Designing a minibinder against the ribonuclease VapC

The surface that the binder covers on ribonuclease VapC, from an Acidobacteriota bacterium, is mostly helical. It has a hydrophobic center of phenylalanine, methionine and leucine, bordered by glutamines, acidic side chains and exposed backbone. All structures and outcomes here are computed predictions, and none comes from an experiment.

The target sequence, which may be one domain of the protein, is: MFPGIRLQEGASNAVIIVDTSVLSRAFRRRRSGPDESTIQRALQELMASELPLGLPGVVLQEILSGIRSERQFEDLREMLLASFTILPATVSDHVEAARLKNTCERQGLNVSGIDCLIAVCAITGNHELLAVDDDFPAIARHAPLKMYQATA

The starting binder, of 66 residues, is: DLNFDFAKAIFQYMLKRALKTPDPKEQYEKVLKLADRNGKTIFGLSEEQIKIIKEMLEKMYKKHIQ

Predicted structure:
């Protein structure tokens, strides 16, 4: 069940969707570089403001599929499920992601099907997306994808 | 220590979400277990750092049930 929040408008349980690359960079430790530090601070600010954070099901899958240790797999799964609202894709989301990918390719953009699915999940749920990949701003030129703008 | 501050923020966030459920005591106990296991395995925290986080969570929980 998605918790309710009002970021802009929308009468629903909007969340801020977090892409795989954000989580990968956020969990780097110790001698963090400037980019990792900025991403960690952005997540800290979102969490301090109690904004609801979400993961598309495919992002959860991507994160977990790289874990070889069953113990580490379960530990990370439990943490992610405790911290994020999981957003399952509908049949319509898969169809619209395919349509979005075709539209982007006709415009000369080489974008992955997974990125299109993440984008569609954000669009259909009226969510904002926190991501570090340049592909998502490019997708947003051709679809009503809202990017979360982390300001210092 | 930025990594320790980040871990604190995550566990605080988990607890705040857990306290909004119908069974906050059970969920609080789960968050404490996650701090023990994930504090070390995911965040690389020392036993002392984990103790500090668990004390913080306990204070937050006690304040909530008052």
């Amino acid at each position: 069940m998605f918790p309710g929040i009002r970021l802009q408008e929308g009468a629903s349980n909007a969340v801020i969707i977090v892409d795989t690359s954000v989580l990968s960079r956020a969990f780097r430790r110790r001698r963090s570089g400037p980019d990792e530090s900025t991403i960690q601070r952005a997540l800290q600010e979102l969490m301090a403001s109690e904004l609801p954070l979400g993961l598309p099901g495919v992002v959860l899958q991507e994160i977990l599929s790289g874990i070889r240790s069953e113990r580490q797999f379960e530990d990370l799964r439990e943490m992610l499920l405790a911290s994020f609202t999981i957003l399952p894709a509908t049949v319509s989301d898969h169809v619209e992601a395919a349509r979005l990918k075709n539209t982007c390719e006709r415009q000369g953009l080489n974008v992955s099907g997974i990125d299109c699915l993440i984008a569609v999940c954000a669009i259909t749920g009226n969510h904002e997306l926190l991501a570090v990949d340049d592909d998502f701003p490019a997708i947003a030129r051709h679809a009503p994808l809202k990017m979360y703008q982390a300001t210092a | 220590d930025l990594n320790f501050d980040f871990a604190k923020a995550i566990f605080q966030y988990m607890l705040k979400r857990a306290l909004k459920t119908p069974d906050p005591k059970e969920q609080y106990e789960k968050v404490l277990k996650l701090a023990d296991r994930n504090g070390k395995t995911i965040f690389g925290l020392s036993e002392e750092q984990i103790k500090i986080i668990k004390e913080m969570l306990e204070k937050m929980y006690k304040k909530h049930i008052q």

The binder's first helix lays Phe6, Ile10, Tyr13 and Met14 across the hydrophobic center, with Lys16 and Arg17 at its edge. The second helix adds Ile42 and Phe43 and faces target Asp75 and Glu78. Each round mutates the current lead, the best design so far, beginning with this one. Target residues are labeled as such, and all others belong to the binder.

Round 1. With asparagine in place of Leu2, glutamate in place of Asp5, aspartate in place of Asn38 and tyrosine in place of Phe43, predicted affinity is lower. Asn2 and Glu5 hydrogen-bond to target Ser37 and Gln44. However, Asp38 replaces a hydrogen bond with a negative charge beside target Asp75, and Tyr43 loses contact with target Met79. Either could outweigh the gains, and the starting design stays.

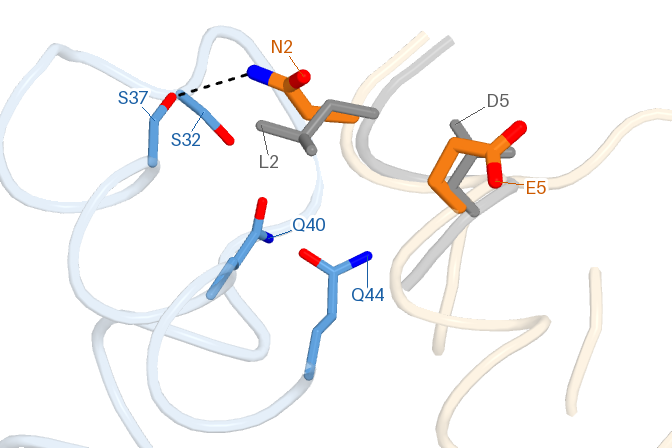
Asn2 and Glu5 near target Ser37, Gln40 and Gln44, with old side chains gray, new ones orange and target residues blue. Each close-up shows one of several predicted models, with close polar atoms joined by dashes; some don't hold up in repeat predictions, and the text doesn't count them.

Round 2. Tyrosine in place of Phe6, lysine in place of Arg17, tyrosine in place of Asn38 and leucine in place of Ile42 are expected to reduce affinity greatly. The variant cannot be placed reliably on the target, so its contacts are unknown. Phe6 had nestled among target Ala26, Phe27 and Leu43, where a hydroxyl may fit poorly, but the other mutations also alter interface residues.

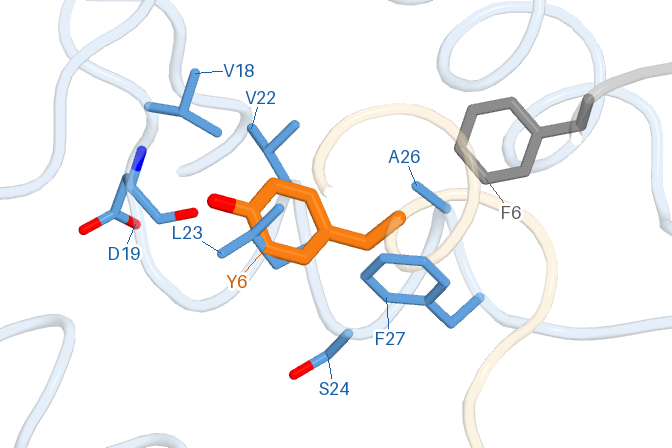
Tyrosine in place of Phe6, overlaid on the earlier pose near target Leu23, Ala26 and Phe27.

Round 3. A variant with tryptophan in place of Ala9, tyrosine in place of Lys16, tyrosine in place of Leu34 and histidine in place of Ile42 is inferior by the score. Trp9 reaches target Leu43, Met47 and Leu53, but the binder shifts. Phe6 and position 42 both leave target Phe27, and the salt bridge to target Glu50 disappears. The added bulk seems to displace useful contacts.

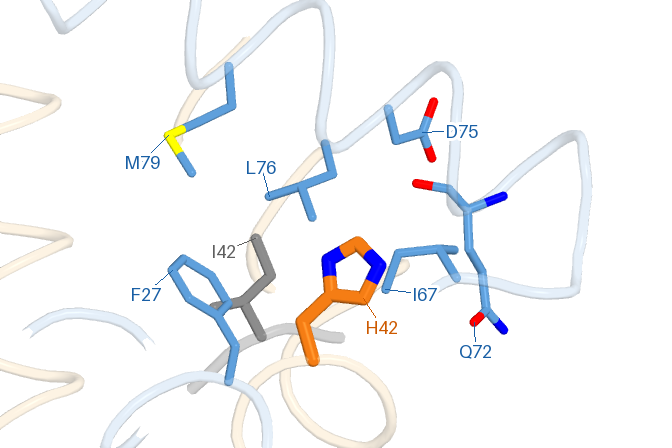
Histidine in place of Ile42, with target Phe27, Gln72, Leu76 and Met79.

Round 4. With glutamine in place of Leu2 and serine in place of Ala9, predicted affinity is higher. Leu2 had rested against target Ser37 and Gln40, whereas Gln2 hydrogen-bonds to that glutamine. Ser9 keeps alanine's contact with target Gln44 and adds a hydrogen bond. Polar partners appear to suit this polar border, though the two contributions cannot be separated. This becomes the current lead.

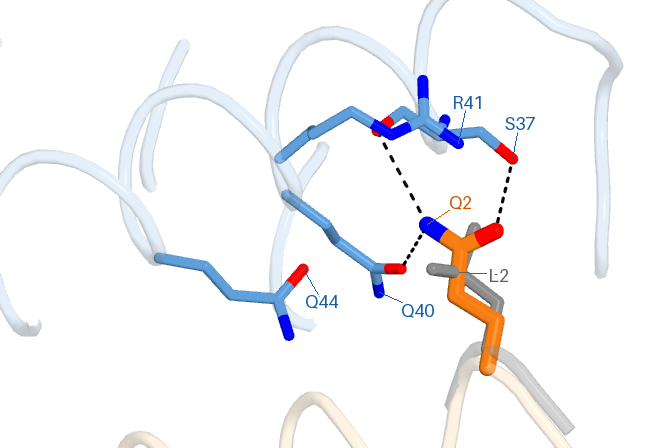
Glutamine in place of Leu2, with target Ser37, Gln40 and Gln44.

Round 5. Glutamate in place of Asp5, histidine in place of Tyr13, alanine in place of Leu34 and lysine in place of Glu58 leave predicted affinity about level. His13 still lies against target Met47 and Leu53, but bonds to the target backbone at Ser83 instead of Leu51 and Leu53, perhaps an even trade. Ala34 gives up target Glu78, and position 58 lies outside the interface. The lead is unchanged.

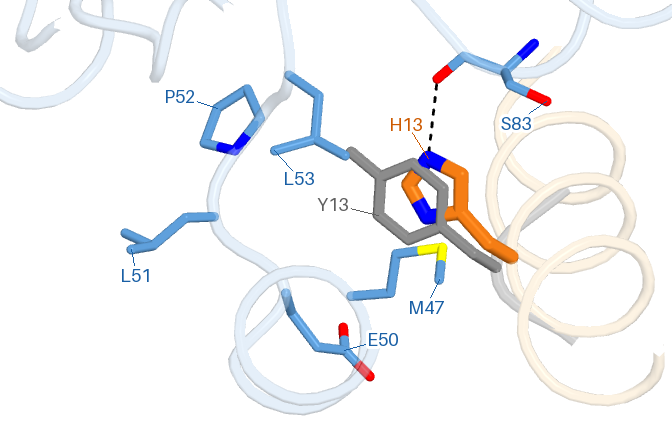
Histidine in place of Tyr13, with target Met47, Leu51, Leu53 and Ser83.

Round 6. Arginine in place of Tyr13, isoleucine in place of Met14, valine in place of Lys16 and proline in place of Arg17 give a far lower predicted affinity. Arg13 makes backbone hydrogen bonds and Ile14 retains methionine's partners. But Val16 loses target Glu50, and Pro17 abandons arginine's network along target Ala82 to Thr85. Proline, which lacks a backbone amide hydrogen, may also distort the helix.

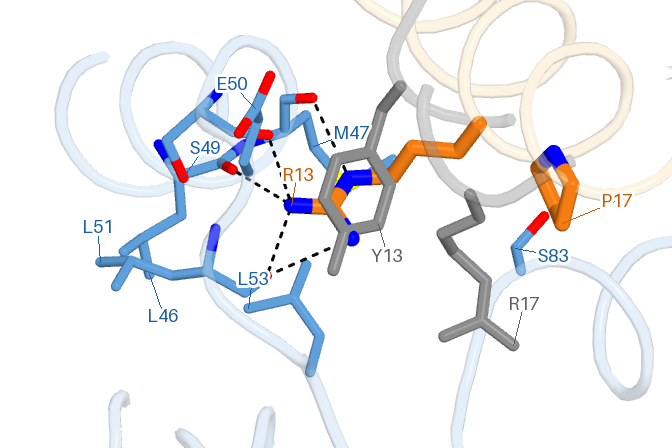
Arginine in place of Tyr13 and proline in place of Arg17, with target Met47, Leu51, Leu53 and Ser83.

Round 7. Combining asparagine in place of Gln2, lysine in place of Phe6, asparagine in place of Tyr13 and phenylalanine in place of Arg17 is greatly inferior by the score. No dependable pose emerges. Plausibly, lysine brings a charge into Phe6's largely hydrophobic site, while phenylalanine cannot donate Arg17's hydrogen bonds.

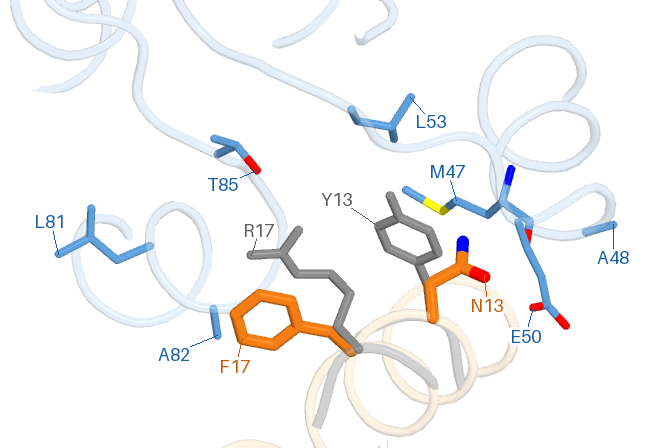
Phenylalanine in place of Arg17 and asparagine in place of Tyr13, overlaid on the earlier pose near target Met47, Leu53, Ala82 and Thr85.

Round 8. With histidine in place of Tyr13 and glutamine in place of Asn38, predicted affinity hardly moves. His13 again switches its hydrogen bond to target Ser83. The longer Gln38 keeps the bond to target Asp75's backbone and also reaches target Met79. Small losses at Lys16 and Arg17 may offset this, and neither mutation is kept.

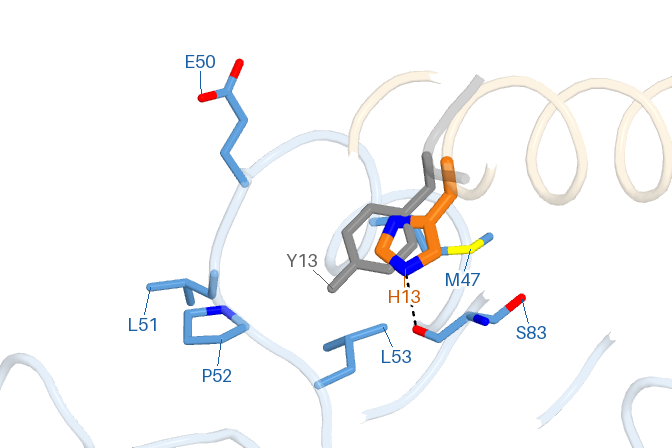
Histidine in place of Tyr13, between target Met47, Leu53 and Ser83.

Round 9. Leucine in place of Ile42 and valine in place of Phe43 are expected to reduce affinity. Leu42 keeps target Leu76 and Met79 but loses target Asp75, as do the hydrogen bonds from Asn38 and Thr41. Val43 only grazes target Phe27 and misses target Met79. Both replacements are hydrophobic, which suggests that size and shape matter here too.

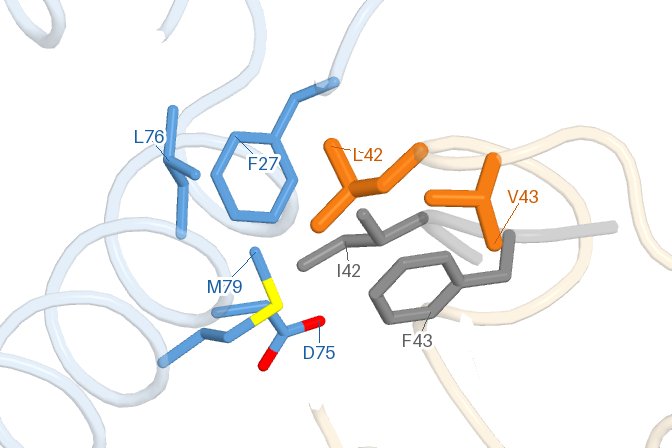
Leucine in place of Ile42 and valine in place of Phe43, with target Phe27, Asp75, Leu76 and Met79.

Round 10. For tyrosine in place of Gln2 and serine in place of Ile10, predicted affinity is lower. Tyr2 finds no lasting partner to replace target Gln40. Ile10 had packed against target Phe27, Met47 and Met79, a nonpolar patch that the small, polar serine scarcely reaches. Either loss could account for the drop.

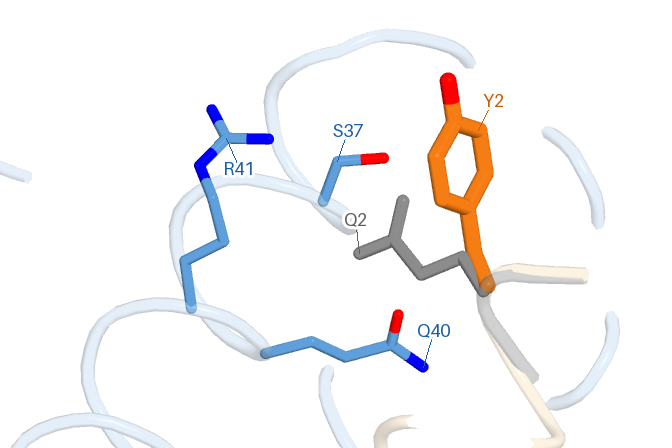
Tyrosine in place of Gln2, with target Ser37, Gln40 and Arg41.

Round 11. Alanine in place of Ile10 and isoleucine in place of Lys16 make little difference to the score. Ala10 retains only target Met47, and Ile16 touches target Glu50 without a salt bridge. Tyr13 gains contacts that may compensate. Evidently neither a large residue at position 10 nor that salt bridge is indispensable in the model. The round 4 design remains the current lead.

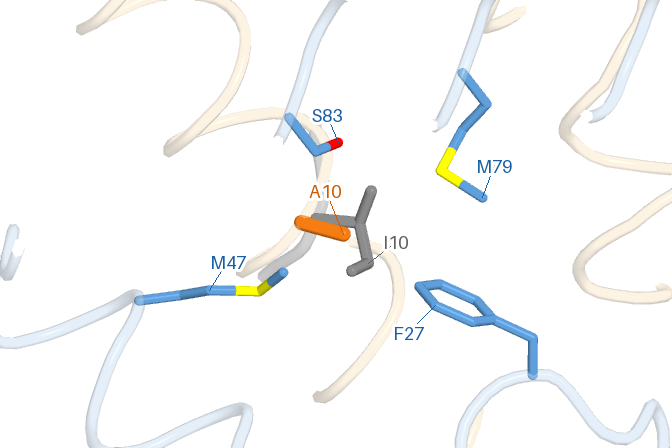
Alanine in place of Ile10, with target Phe27, Met47 and Met79.

Round 12. Proline in place of Lys16, methionine in place of Arg37, glutamine in place of Asn38 and valine in place of Phe43 lower predicted affinity sharply. The binder slides to a different pose, losing its salt bridges to target Glu50 and Asp75, and Val43 leaves target Met79. Since Gln38 was tolerated in round 8, suspicion falls on the other mutations.

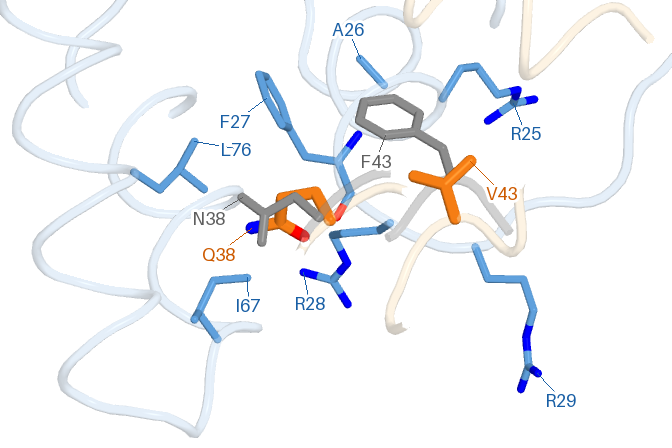
Valine in place of Phe43 and glutamine in place of Asn38, with the old binder overlaid on the new pose near target Ala26, Phe27, Arg28 and Leu76.

Round 13. With tyrosine in place of Arg37 and proline in place of Ile42, the design is far inferior by the score. Neutral Tyr37 cannot form arginine's salt bridge and barely meets target Asp75. Pro42 contacts target Phe27 and Met79 but loses target Leu76 and Asp75, and it may strain the second helix.

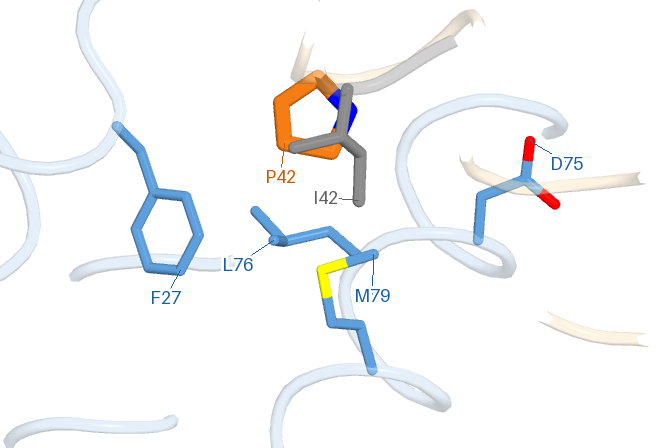
Proline in place of Ile42, with target Phe27, Asp75, Leu76 and Met79.

Round 14. Glutamate in place of Asp5, histidine in place of Tyr13, arginine in place of Leu34 and glutamine in place of Asn38 are expected to enhance affinity. His13 and Gln38 repeat their round 8 contacts, while Glu5 only brushes target Gln44. Arg34 adds a salt bridge to target Glu78, which leucine merely touched. That is a plausible source of the gain, although it is not tested alone. All four mutations enter the new lead.

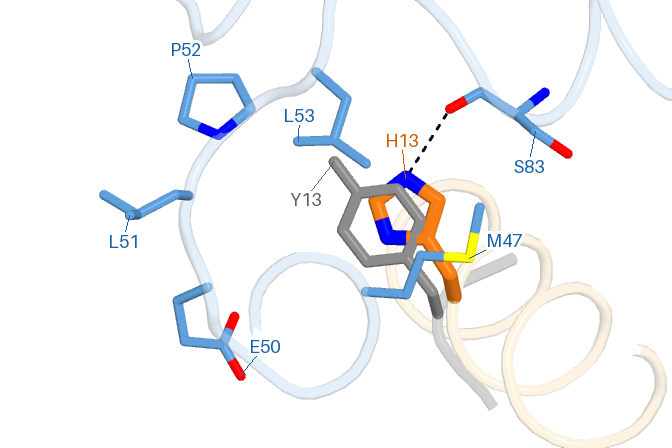
Histidine in place of Tyr13, beside target Met47, Glu50, Leu53 and Ser83.

Round 15. Predicted affinity with glutamate in place of Ile10, glutamine in place of Arg34, glutamate in place of Arg37 and phenylalanine in place of Ile42 is much lower. The model finds no trustworthy arrangement of the complex. In the lead's pose, Glu10 would bury a charge in the hydrophobic center, and Glu37 would face the same acidic target residues that the two arginines paired with.

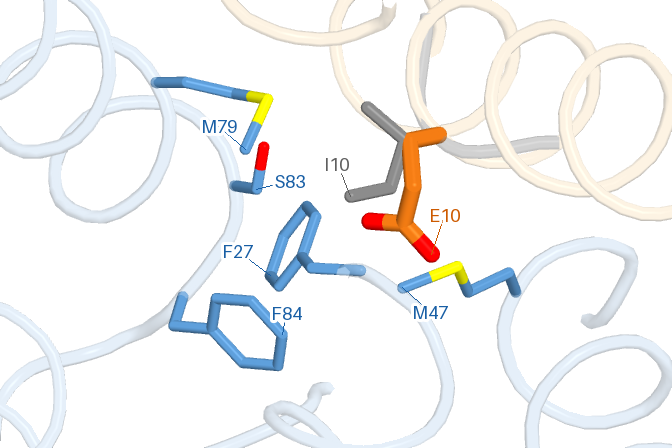
Glutamate in place of Ile10, overlaid on the earlier pose near target Phe27, Met47 and Met79.

Round 16. Glutamate in place of Arg34 and phenylalanine in place of Ile42 are expected to reduce affinity considerably. The salt bridge to target Glu78 gives way to two negative charges close together. Phe42 keeps isoleucine's hydrophobic partners, loses target Asp75 and adds a backbone hydrogen bond to target Arg29. Repulsion is a likely cost, but the larger ring may contribute.

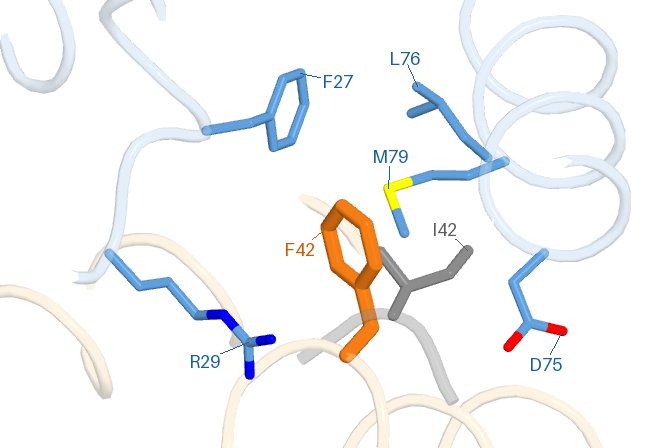
Phenylalanine in place of Ile42, with target Phe27, Arg29, Leu76 and Met79.

Round 17. A design with asparagine in place of His13, lysine in place of Arg17, isoleucine in place of Lys20 and leucine in place of Phe43 is markedly inferior by the score. Asn13 loses target Leu53. Lys17 holds only target Phe84, whereas arginine's broad guanidinium group bonded to target Ala82, Ser83 and Thr85. Leu43 keeps its partners and position 20 was peripheral, so the first two mutations seem likelier causes.

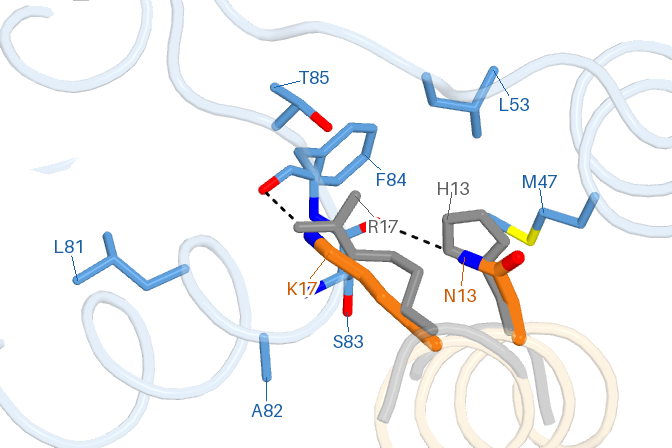
Lysine in place of Arg17 and asparagine in place of His13, with target Leu53, Ala82, Ser83, Phe84 and Thr85.

Round 18. With valine in place of Ile10, leucine in place of Lys25, leucine in place of Val31 and alanine in place of Arg34, predicted affinity is higher. Val10 keeps target Phe27, Met47 and Met79, and Gln2 now bonds to target Gln40 and Gln44. Ala34 drops its salt bridge, which proves dispensable here, and neither leucine has a steady target contact. The contacts do not fully explain the gain, and better packing within the binder is one possibility. This becomes the current lead.

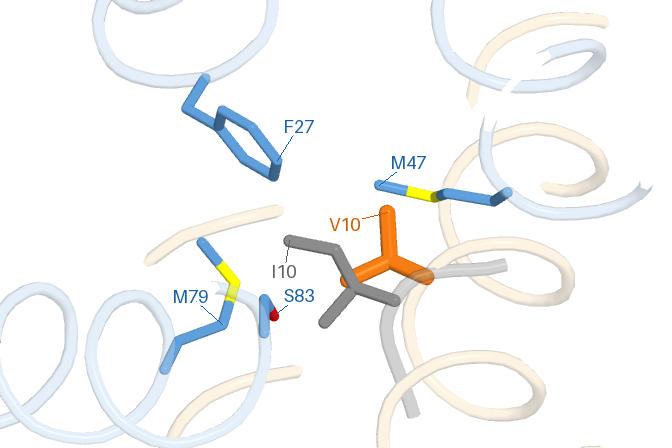
Valine in place of Ile10, with target Phe27, Met47 and Met79.

Round 19. Glutamine in place of Glu5 and tyrosine in place of Val10 bring predicted affinity down steeply. Gln5 loses the backbone hydrogen bond to target Gln44. Tyr10 bonds to target Ser83 but leaves target Phe27, while His13 loses target Leu53 and its own bond to target Ser83. The large ring probably crowds its neighbor.

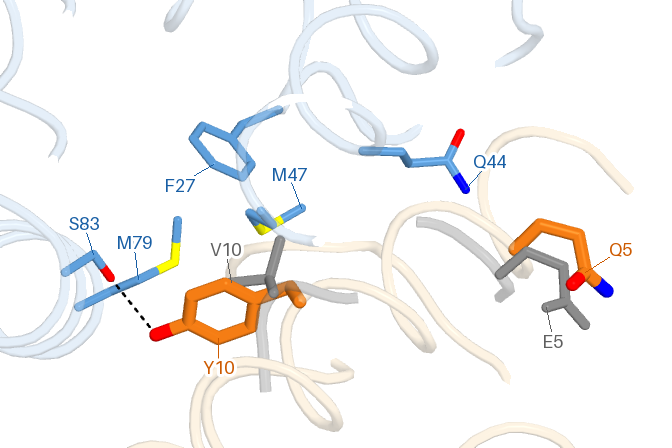
Tyrosine in place of Val10 and glutamine in place of Glu5, with target Phe27, Gln44, Met47 and Ser83.

The best design overall is that of round 18, which is far superior to the start by the score and has a confidently predicted interface. It carries Gln2, Glu5, Ser9, Val10, His13, Leu25, Leu31, Ala34 and Gln38.

Its sequence is: DQNFEFAKSVFQHMLKRALKTPDPLEQYEKLLKAADRQGKTIFGLSEEQIKIIKEMLEKMYKKHIQ

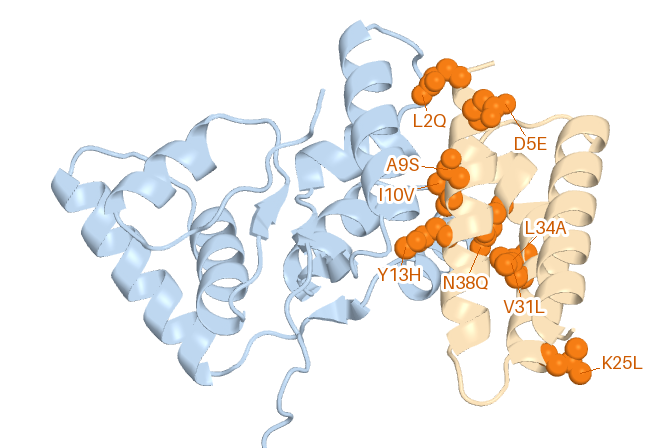
The final complex, with the target pale blue, the binder pale orange and side chains that differ from the start as orange spheres.

What does this target want from a binder? Because mutations always came in groups, each preference is an inference. In the center, the predictions favor Phe6, Met14, Ile42 and Phe43, with a modest aliphatic residue such as valine at position 10, together covering target Phe27, Met47, Leu76 and Met79. Position 13 suits histidine or tyrosine, rings that can pack and also bond to the target backbone.

Around the edge, the predictions favor Gln2 and Ser9 toward target Gln40 and Gln44, and Arg17 along the target backbone from Ala82 to Phe84. They also favor Arg37, Thr41 and a neutral amide at position 38, facing target Asp75 and Glu78. Lys16 pairs with target Glu50 but appears replaceable, and position 34 needs no target contact.

The predictions disfavor acidic residues at positions 34, 37 and 38, charges in the hydrophobic center, a bulky ring at position 10 and prolines in the interface helices. Every variant that replaces Phe6, Arg17, Arg37, Ile42 or Phe43 has lower predicted affinity, even when the substitution looks conservative.